Designing an antibody Fv against succinate dehydrogenase assembly factor 2

A glutamate stands out among the hydrophobic side chains and arginines at this site on succinate dehydrogenase assembly factor 2 from Teredinibacter turnerae. The binder is an antibody Fv with heavy and light chains. All structures and binding outcomes described here come from computation, and none has been measured.

Target sequence: MDINRLRWASRRGMLELDLVLLPFLENHFHSLNAEDQRFFETLLECEDQDLFNWFLRKNLPDDENLRRIVTIILSHTGLQDGR

Starting design: VH: EVQLQQSGPELVKPGASVKMSCKASGYTLTLNIMHWVKQKPGQGLEWIGYIVIHNGNAKYNEKFKGKATLTSDKSSSTAYMELSSLTSEDSAVYYCARLSYDFYWGQGTLVTVSA VL: DIVMTQSPATLSVTPGDRVSLSCRASQSIRNNLHWYRQKSHESPRLLIKYASTLESGIPSRFSGSGSGSDFTLSINSVEPEDVGVYYCQNSFGSVYTFGSGTKLEIK

The two are predicted to dock like this:
């Protein structure tokens, strides 16, 4: 998936999600291995309500692959210690 | 129960500044974004901007750049707005609010600019 | 900035009428459109979120429809307590905007 399509998919329209996903895409996505890049792309297909719960409420997904990429994103965006 | 508690009304003179507060309680998210909204008497709602409480990052409506300054205190979950160089056009009720996903409004802070 | 255009500016109705309020965005905001009613001397009250989701505690005579750039708030049978100003609000992106409002009056 090219970077412009990733930016489009990462821009959710919900400000909280945009402040999580867009900085991660611009600053860290390209440092991911190919498998984790695919997990990121799969994550972008999820609904905003699920993404909000996972990132803003730290209610991690049950799916092992989604849980992995969500955990990586949280570690890079400084949200692990957000209150 | 989430509450947004705003500071009390202000009567100020033209040319002065005023700083108001909005304390969020009963609420924890990894990002806490507070929006500010202006409403002049008998008029509509104008979005001023937002602040991310935990890191102080703010974005402003162009109309309010230079007029409004948003700051925050992470430890008290409090957002602040300062209005500078006050004129009669700044007389309004100012709300803090959550404007996406979860929706809450403060009770408003009345600012009256009078000679 | 995304301009939100509300119409009509004022709507005078009789109790029991079915009414529709329009909100149009200057570009697509997907479903990121919310409806409020504001009564005199009160904070705005959320009615509908994300175009069509009725907020808890709001009577079922209120409904929302539309997506993209054209949105409608409907009141199936207007009651006297529905008097107030109705605002639409865009939450798409980092710059939020409000419509200019529709004042609902009872004849």
């Amino acid at each position: 998936m090219d970077i412009n399509r990733l930016r489009w998919a990462s821009r959710r329209g919900m400000l909280e999600l945009d402040l999580v996903l867009l900085p991660f895409l611009e600053n860290h996505f390209h440092s991911l291995n190919a498998e984790d890049q695919r997990f990121f792309e799969t994550l972008l297909e999820c609904e905003d309500q699920d993404l909000f719960n996972w990132f803003l409420r730290k209610n991690l997904p049950d799916d092992e692959n989604l849980r992995r990429i969500v955990t990586i994103i949280l570690s890079h965006t400084g949200l692990q210690d957000g209150r | 129960e989430v509450q947004l508690q705003q500071s009390g009304p202000e009567l100020v003179k033209p040319g002065a500044s005023v700083k108001m507060s909005c304390k969020a309680s009963g609420y924890t998210l990894t990002l806490n974004i507070m929006h500010w909204v202006k409403q002049k008497p008998g008029q509509g709602l104008e979005w001023i901007g937002y602040i991310v409480i935990h890191n102080g990052n703010a974005k402003y409506n162009e109309k309010f750049k230079g007029k409004a300054t948003l700051t925050s205190d992470k430890s008290s979950s409090t957002a602040y707005m300062e209005l500078s160089s006050l004129t009669s056009e700044d007389s309004a009720v100012y709300y803090c609010a959550r404007l996406s996903y979860d929706f809450y409004w403060g009770q408003g802070t009345l600012v009256t600019v009078s000679a | 900035d995304i301009v939100m255009t509300q119409s009509p500016a004022t709507l005078s109705v009789t109790p029991g009428d079915r009414v529709s309020l329009s909100c149009r965005a200057s570009q697509s905001i997907r479903n990121n459109l919310h409806w409020y009613r504001q009564k005199s001397h009160e904070s705005p009250r959320l009615l509908i979120k994300y175009a069509s989701t009725l907020e808890s505690g709001i009577p079922s005579r209120f409904s929302g429809s539309g997506s993209g750039s054209d949105f409608t708030l409907s009141i199936n049978s207007v009651e006297p307590e529905d008097v107030g100003v109705y605002y639409c609000q865009n939450s798409f992106g980092s710059v939020y905007t409000f419509g200019s409002g529709t004042k609902l009056e009872i004849k």

Residues are numbered sequentially along each chain, not by an antibody convention. At the outset, the glutamate, target E16, forms a salt bridge with heavy R98. Heavy CDR-H1 lies against target F52, L56 and L79, while the light chain reaches target W8, G13 and M14. Each mutant is built on and compared with the working design, the best one so far.

Mutant 1. Heavy T30N alters a CDR-H1 threonine that hydrogen-bonds to the backbone of target F55 and L56 and packs against L56, K58 and L79. The swap is predicted to be tolerated, without a gain, and is set aside. Asparagine loses the side-chain bond to L56 but keeps the rest, which may explain the similar result.

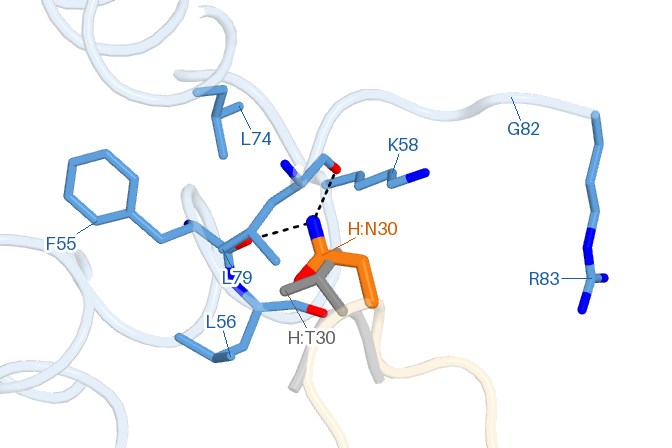
Heavy T30N near target F55, L56, K58 and L79, with the old side chain gray, the new one orange and target residues blue. Only one of the repeated predictions is pictured each time, with dashes for its possible hydrogen bonds; the discussion ignores those that don't recur across predictions.

Mutant 2. Heavy S100G removes a CDR-H3 hydroxyl that hydrogen-bonds to target E16. This is predicted to improve binding, and the mutant becomes the working design. Glycine only grazes E16, so the contacts do not explain the gain. Extra room or backbone freedom may be worth more here than the bond.

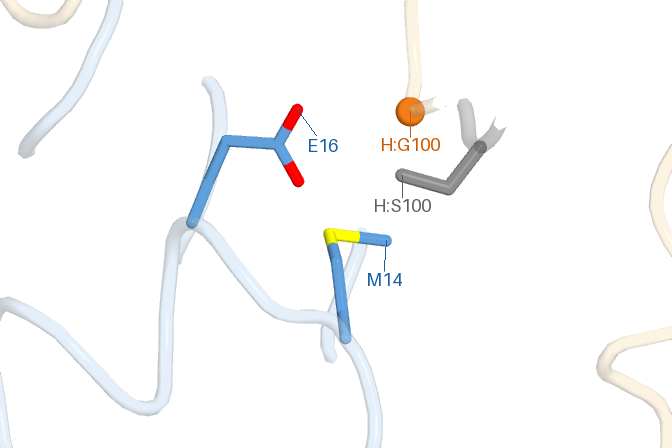
Heavy S100G beside target M14 and E16.

Mutant 3. Heavy T30M is paired with heavy Y101S. The threonine now also contacts target Q80, and the CDR-H3 tyrosine rests on target M14 and F52. The predicted effect is neutral, and neither swap is kept. Methionine retains only its contacts with L56, while serine gives up M14 but hydrogen-bonds to target E16. Losses and gains may cancel.

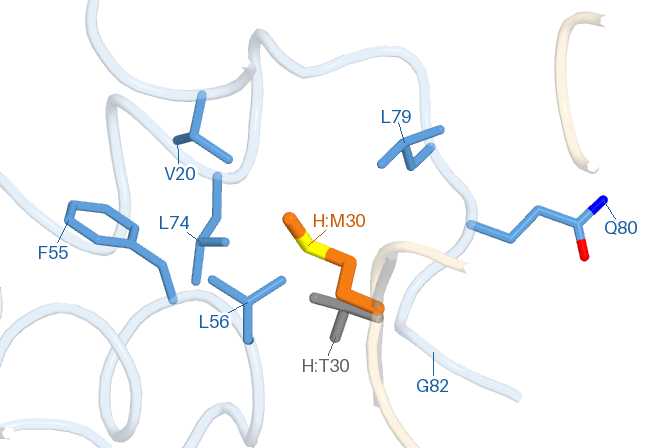
Heavy T30M near target F55, L56, L79 and Q80.

Mutant 4. Heavy Y50A removes a CDR-H2 ring that lies against target L15. The swap is predicted to destabilize the complex severely and is discarded. Alanine scarcely reaches L15, the binder shifts, and contacts with target L19 and G13 disappear. The ring probably both covers the leucine and helps seat the Fv.

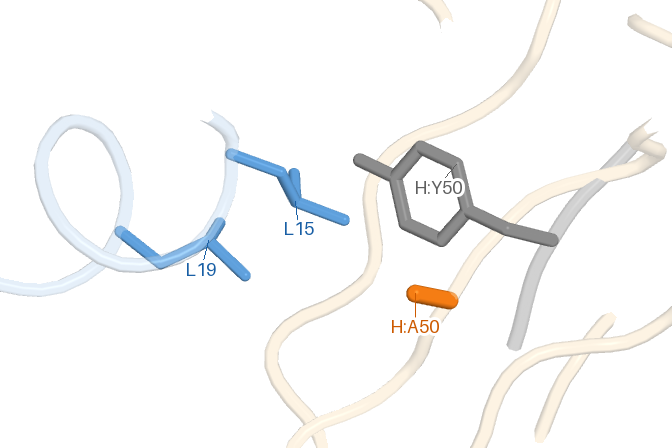
Heavy Y50A with target L15 and L19.

Mutant 5. Heavy Y27N and L31N both alter CDR-H1. Y27 has no lasting target contact, whereas L31 nestles among target E16, L19, L56 and L79. The calculation disfavors the pair, which is dropped. N31 retains only L79, and heavy L29 and T30 lose packing on L56. A polar amide probably suits this largely hydrophobic patch poorly, though Y27N could also disturb the loop.

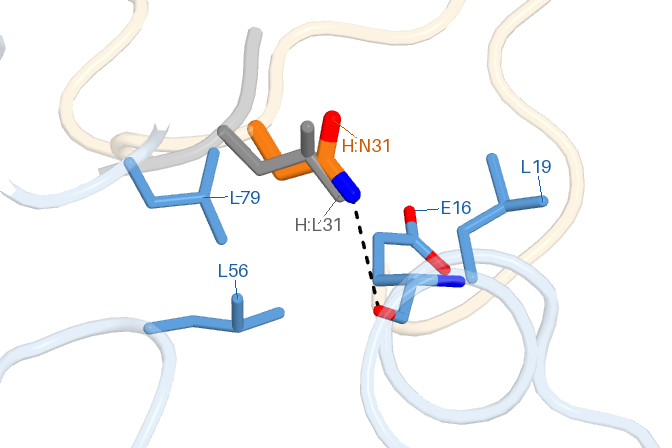
Heavy L31N among target E16, L19, L56 and L79.

Mutant 6. Heavy T30S trims the threonine that rests on target L56, K58, L79 and Q80, and light F92Q replaces a CDR-L3 ring lying on target G13. Together they are predicted to impair binding and are not kept. Serine preserves the hydrogen bonds to F55 and L56 but packs only on K58, and glutamine hardly meets G13. Lost packing at either position could be responsible.

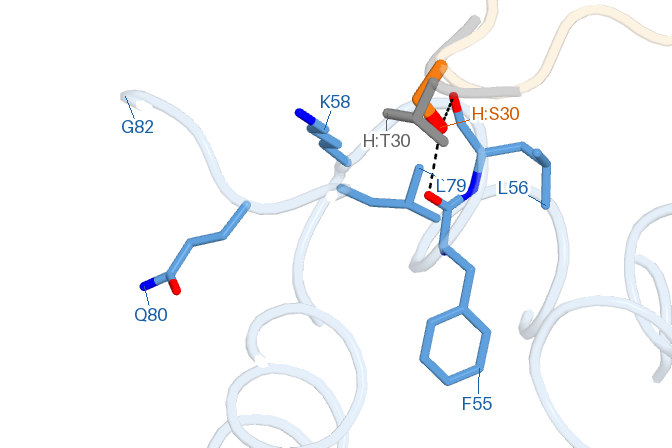
Heavy T30S near target F55, L56, K58, L79 and Q80.

Mutant 7. Light R30K changes a CDR-L1 arginine that now just brushes target R11 and R12, while light F92W enlarges the ring on target G13. The combination is predicted to be advantageous, and both swaps enter the working design. Lysine makes no persistent contact, but tryptophan spans R12 and G13. The broader ring is a plausible source of the gain, although neither swap is tested alone.

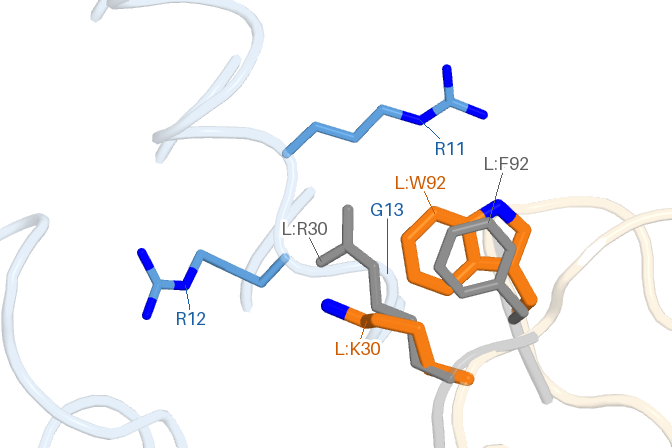
Light F92W and R30K with target R11, R12 and G13.

Mutant 8. Heavy T30P replaces the threonine bonded to the backbone of target F55, L56 and Q80, and light W92F shrinks the ring covering target R12 and G13. The predicted effect is strongly negative, so the working design stands. Proline keeps only packing on L56, phenylalanine loses R12, and neighboring heavy L29 and L31 each give up a contact. Both chains appear to loosen their hold.

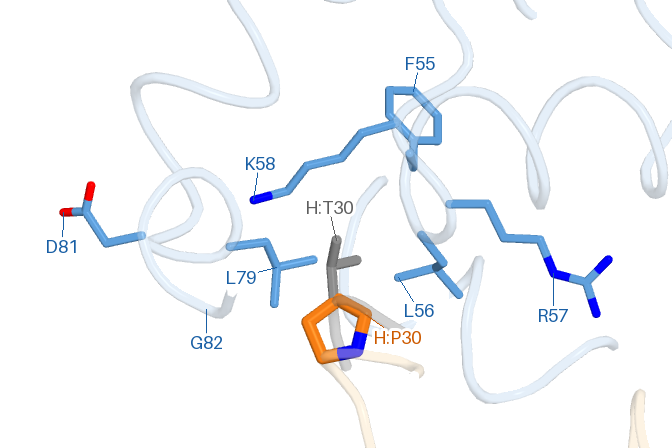
Heavy T30P near target F55, L56, K58 and L79.

Mutant 9. Heavy T30P is now made alone, removing the same hydrogen-bonding threonine. It is predicted to be damaging, though less so than mutant 8, and is rejected. Proline touches target L56 and L79, but it has neither a hydroxyl nor a backbone NH to donate bonds, which probably matters in this pose. The salt bridge from heavy R98 to target E16 also disappears. The milder loss suggests that light W92 is useful in this setting.

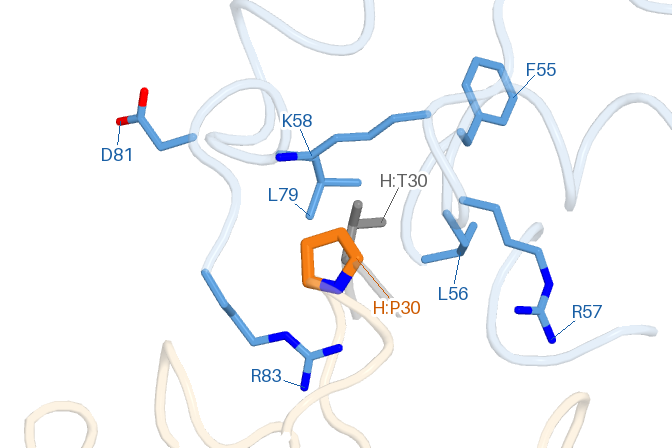
Heavy T30P with target F55, L56, R57 and L79.

Mutant 10. Heavy L29T and I33T put threonines in place of two hydrophobic residues. L29 lies against target F52, L56 and R57, and I33 against target L15 and E16. The pair is predicted to destabilize the complex and is left behind. T29 reaches only L56, while T33 keeps its contacts and adds a hydrogen bond to E16. The shorter reach at position 29 seems the likelier cause.

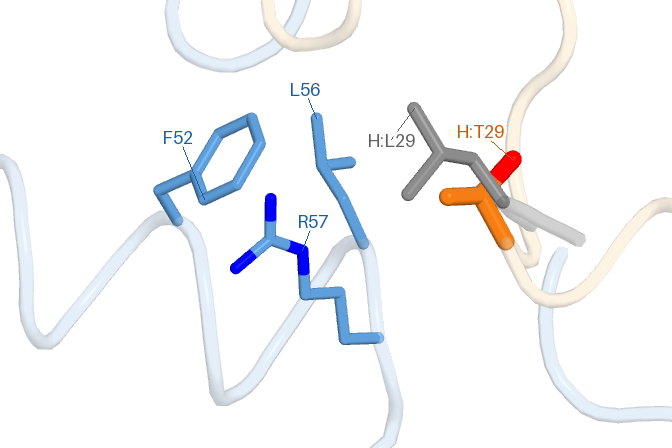
Heavy L29T beside target F52, L56 and R57.

Mutant 11. Light N32S changes a CDR-L1 residue with no stable target contact, and light W92F again reduces the ring on target R12 and G13. The calculation favors this mutant, and both swaps are carried forward. The binder settles into a new pose. Light F92 now packs on target W8 and R11, light K30 engages W8, and the backbone of heavy Y101 bonds to target E16. Meanwhile, heavy T30 loses hydrogen bonds to F55 and L56. S32 itself only skims R12 and G13, so the benefit probably comes from the rearrangement as a whole.

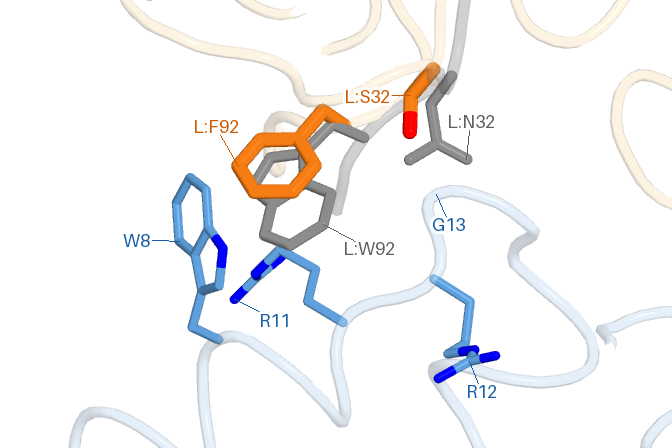
Light W92F and N32S near target W8, R11, R12 and G13, with the old binder laid onto the new pose.

Mutant 12. Light K30S shortens the lysine that now lies on target W8 and hydrogen-bonds to the backbone of W8 and R11. Binding is predicted to be greatly impaired, and the lysine stays. Serine makes no steady contact, the pose shifts, and light F92 leaves W8 as the older CDR-H1 contacts return. A long side chain with a donor at its tip seems to help anchor the newer pose.

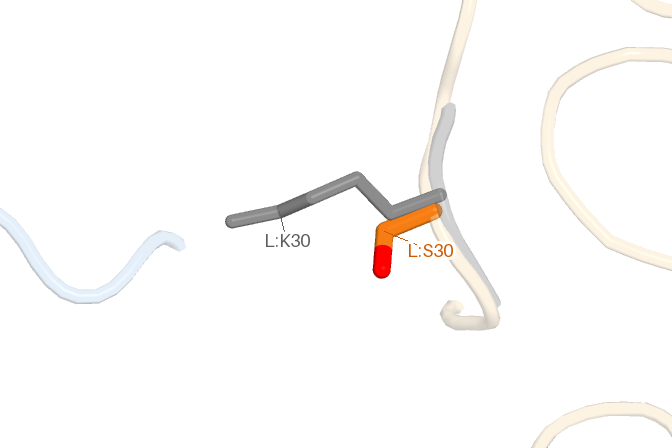
Light K30S, with the old binder laid onto the new pose and no target residue close enough to be drawn.

Mutant 13. Heavy G100S and light K30R restore two starting residues. The glycine lies at the edge of target M14 and E16, and the lysine holds target W8 and R11. The pair is strongly disfavored by the calculation and is discarded. Arginine reproduces the lysine's contacts and serine bonds to E16, but heavy Y101 loses its backbone bond to E16 and light F92 leaves W8. Given mutant 2, serine is the likelier cause, though arginine may contribute.

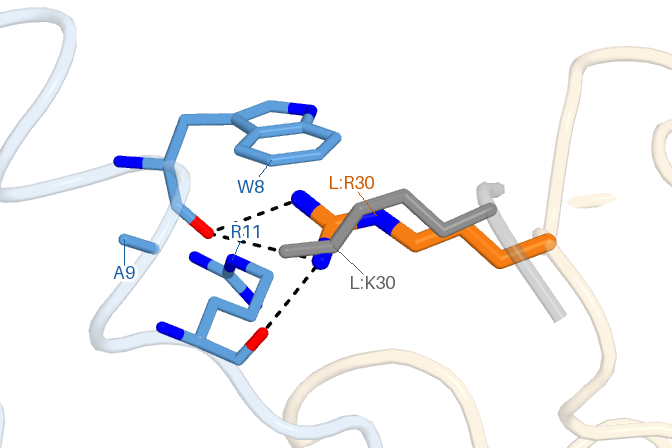
Light K30R beside target W8, A9 and R11.

Mutant 14. Heavy G100Y adds a ring next to target M14 and E16. Heavy Y101F takes the hydroxyl from a tyrosine that packs on target M14 and F52 and hydrogen-bonds to target Q49 and R57. The mutant is predicted to be highly damaging and is dropped. No reliable pose emerges, so new contacts cannot be described. Crowding at position 100 and lost bonds at 101 are both possible causes.

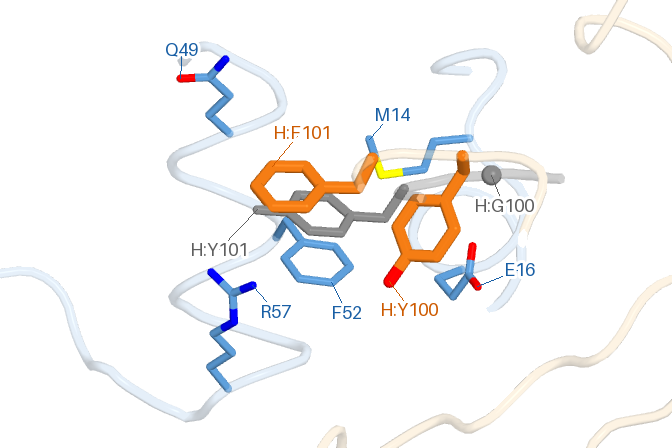
Heavy G100Y and Y101F with target M14, E16, Q49, F52 and R57.

Mutant 15. Heavy T30P is tried again, now with the threonine making only glancing contact with target L56. The swap is predicted to stabilize the complex and joins the working design. Proline packs against L56 and may also stiffen the loop. The contrast with mutant 9 probably reflects the pose: the hydrogen bonds that proline cannot make are already gone, so it has little to cost.

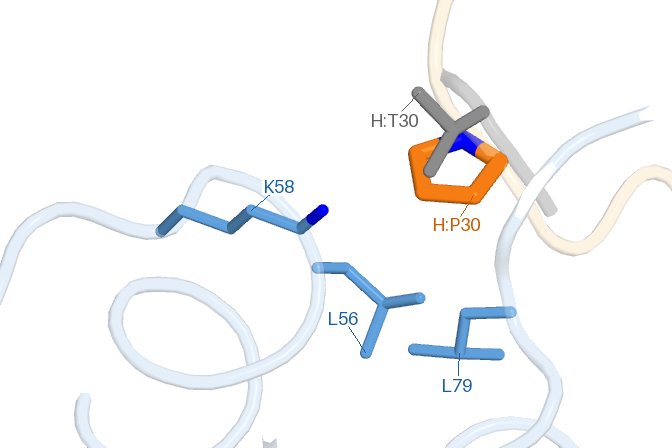
Heavy T30P near target L56, K58 and L79.

Mutant 16. Heavy G100L alone replaces the glycine bordering target M14 and E16. The predicted effect is sharply negative, and glycine is retained. Again the model finds no dependable pose. Serine, tyrosine and leucine all appear in poorer designs, which suggests that this position needs the small size or flexibility of glycine.

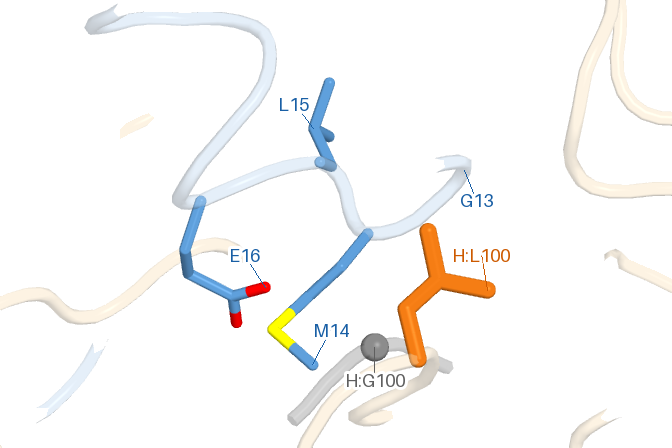
Heavy G100L among target G13, M14, L15 and E16.

Mutant 17. Heavy P30L replaces the proline resting on target L56, and heavy N55D puts a charge on a CDR-H2 residue with no regular target contact. The pair is predicted to impair binding and is not adopted. Leucine meets target K58 instead of L56, and aspartate finds no partner. Losing the proline's fit may be responsible, but an effect of the charge cannot be excluded.

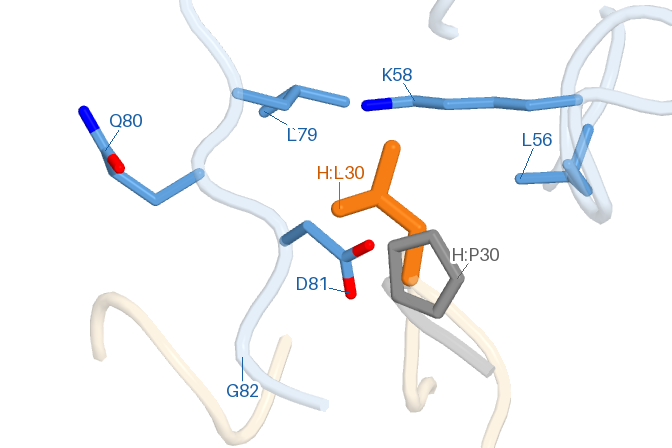
Heavy P30L near target L56, K58 and L79.

Mutant 18. Heavy V52L enlarges a residue that just reaches target L19, and light Y50Q replaces a CDR-L2 ring lying on target M14. The swaps are predicted to be tolerated but bring no gain, so the working design is unchanged. L52 remains marginal, glutamine leaves M14, and heavy L31 picks up L19. Target E16 loses its salt bridge to heavy R98, but also an unfavorable neighbor, heavy D102. These changes may offset one another.

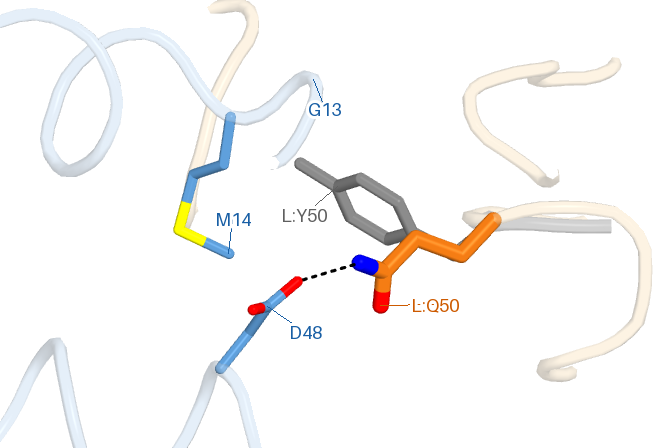
Light Y50Q with target G13, M14 and D48.

The best design overall is mutant 15, which carries heavy T30P and S100G and light R30K and N32S, with light position 92 back at phenylalanine. It is predicted to bind far better than the starting design, and its interface is modelled with confidence.

Final design: VH: EVQLQQSGPELVKPGASVKMSCKASGYTLPLNIMHWVKQKPGQGLEWIGYIVIHNGNAKYNEKFKGKATLTSDKSSSTAYMELSSLTSEDSAVYYCARLGYDFYWGQGTLVTVSA VL: DIVMTQSPATLSVTPGDRVSLSCRASQSIKNSLHWYRQKSHESPRLLIKYASTLESGIPSRFSGSGSGSDFTLSINSVEPEDVGVYYCQNSFGSVYTFGSGTKLEIK

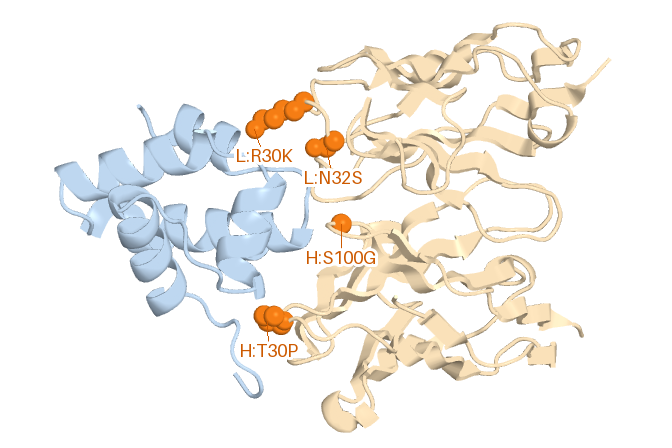
The final complex, with the target pale blue, the binder pale orange and side chains that differ from the start as orange spheres.

For this target, the predictions favor hydrophobic coverage by the heavy chain: L29 on target F52 and R57, L31 on target L56 and L79, and I33 and the ring of Y50 on target L15. Around target E16, they favor glycine at heavy 100, which outperforms a serine that bonds directly to the glutamate. Heavy R98 and the backbone of heavy Y101 supply the polar contacts there, although the salt bridge can be lost without a net predicted penalty.

On the light chain, the favored arrangement has lysine at 30 reaching the backbone of target W8 and R11, an aromatic ring at 92 packing on those residues, and serine at 32. The preference at heavy 30 depends on the pose: threonine does well while it can bond to the target backbone, and proline does better once those bonds are gone.

The predictions argue against bulk at heavy 100 and against short side chains at heavy 50 or light 30. They also caution, on the evidence of paired swaps, against polar replacements for heavy L29 and L31.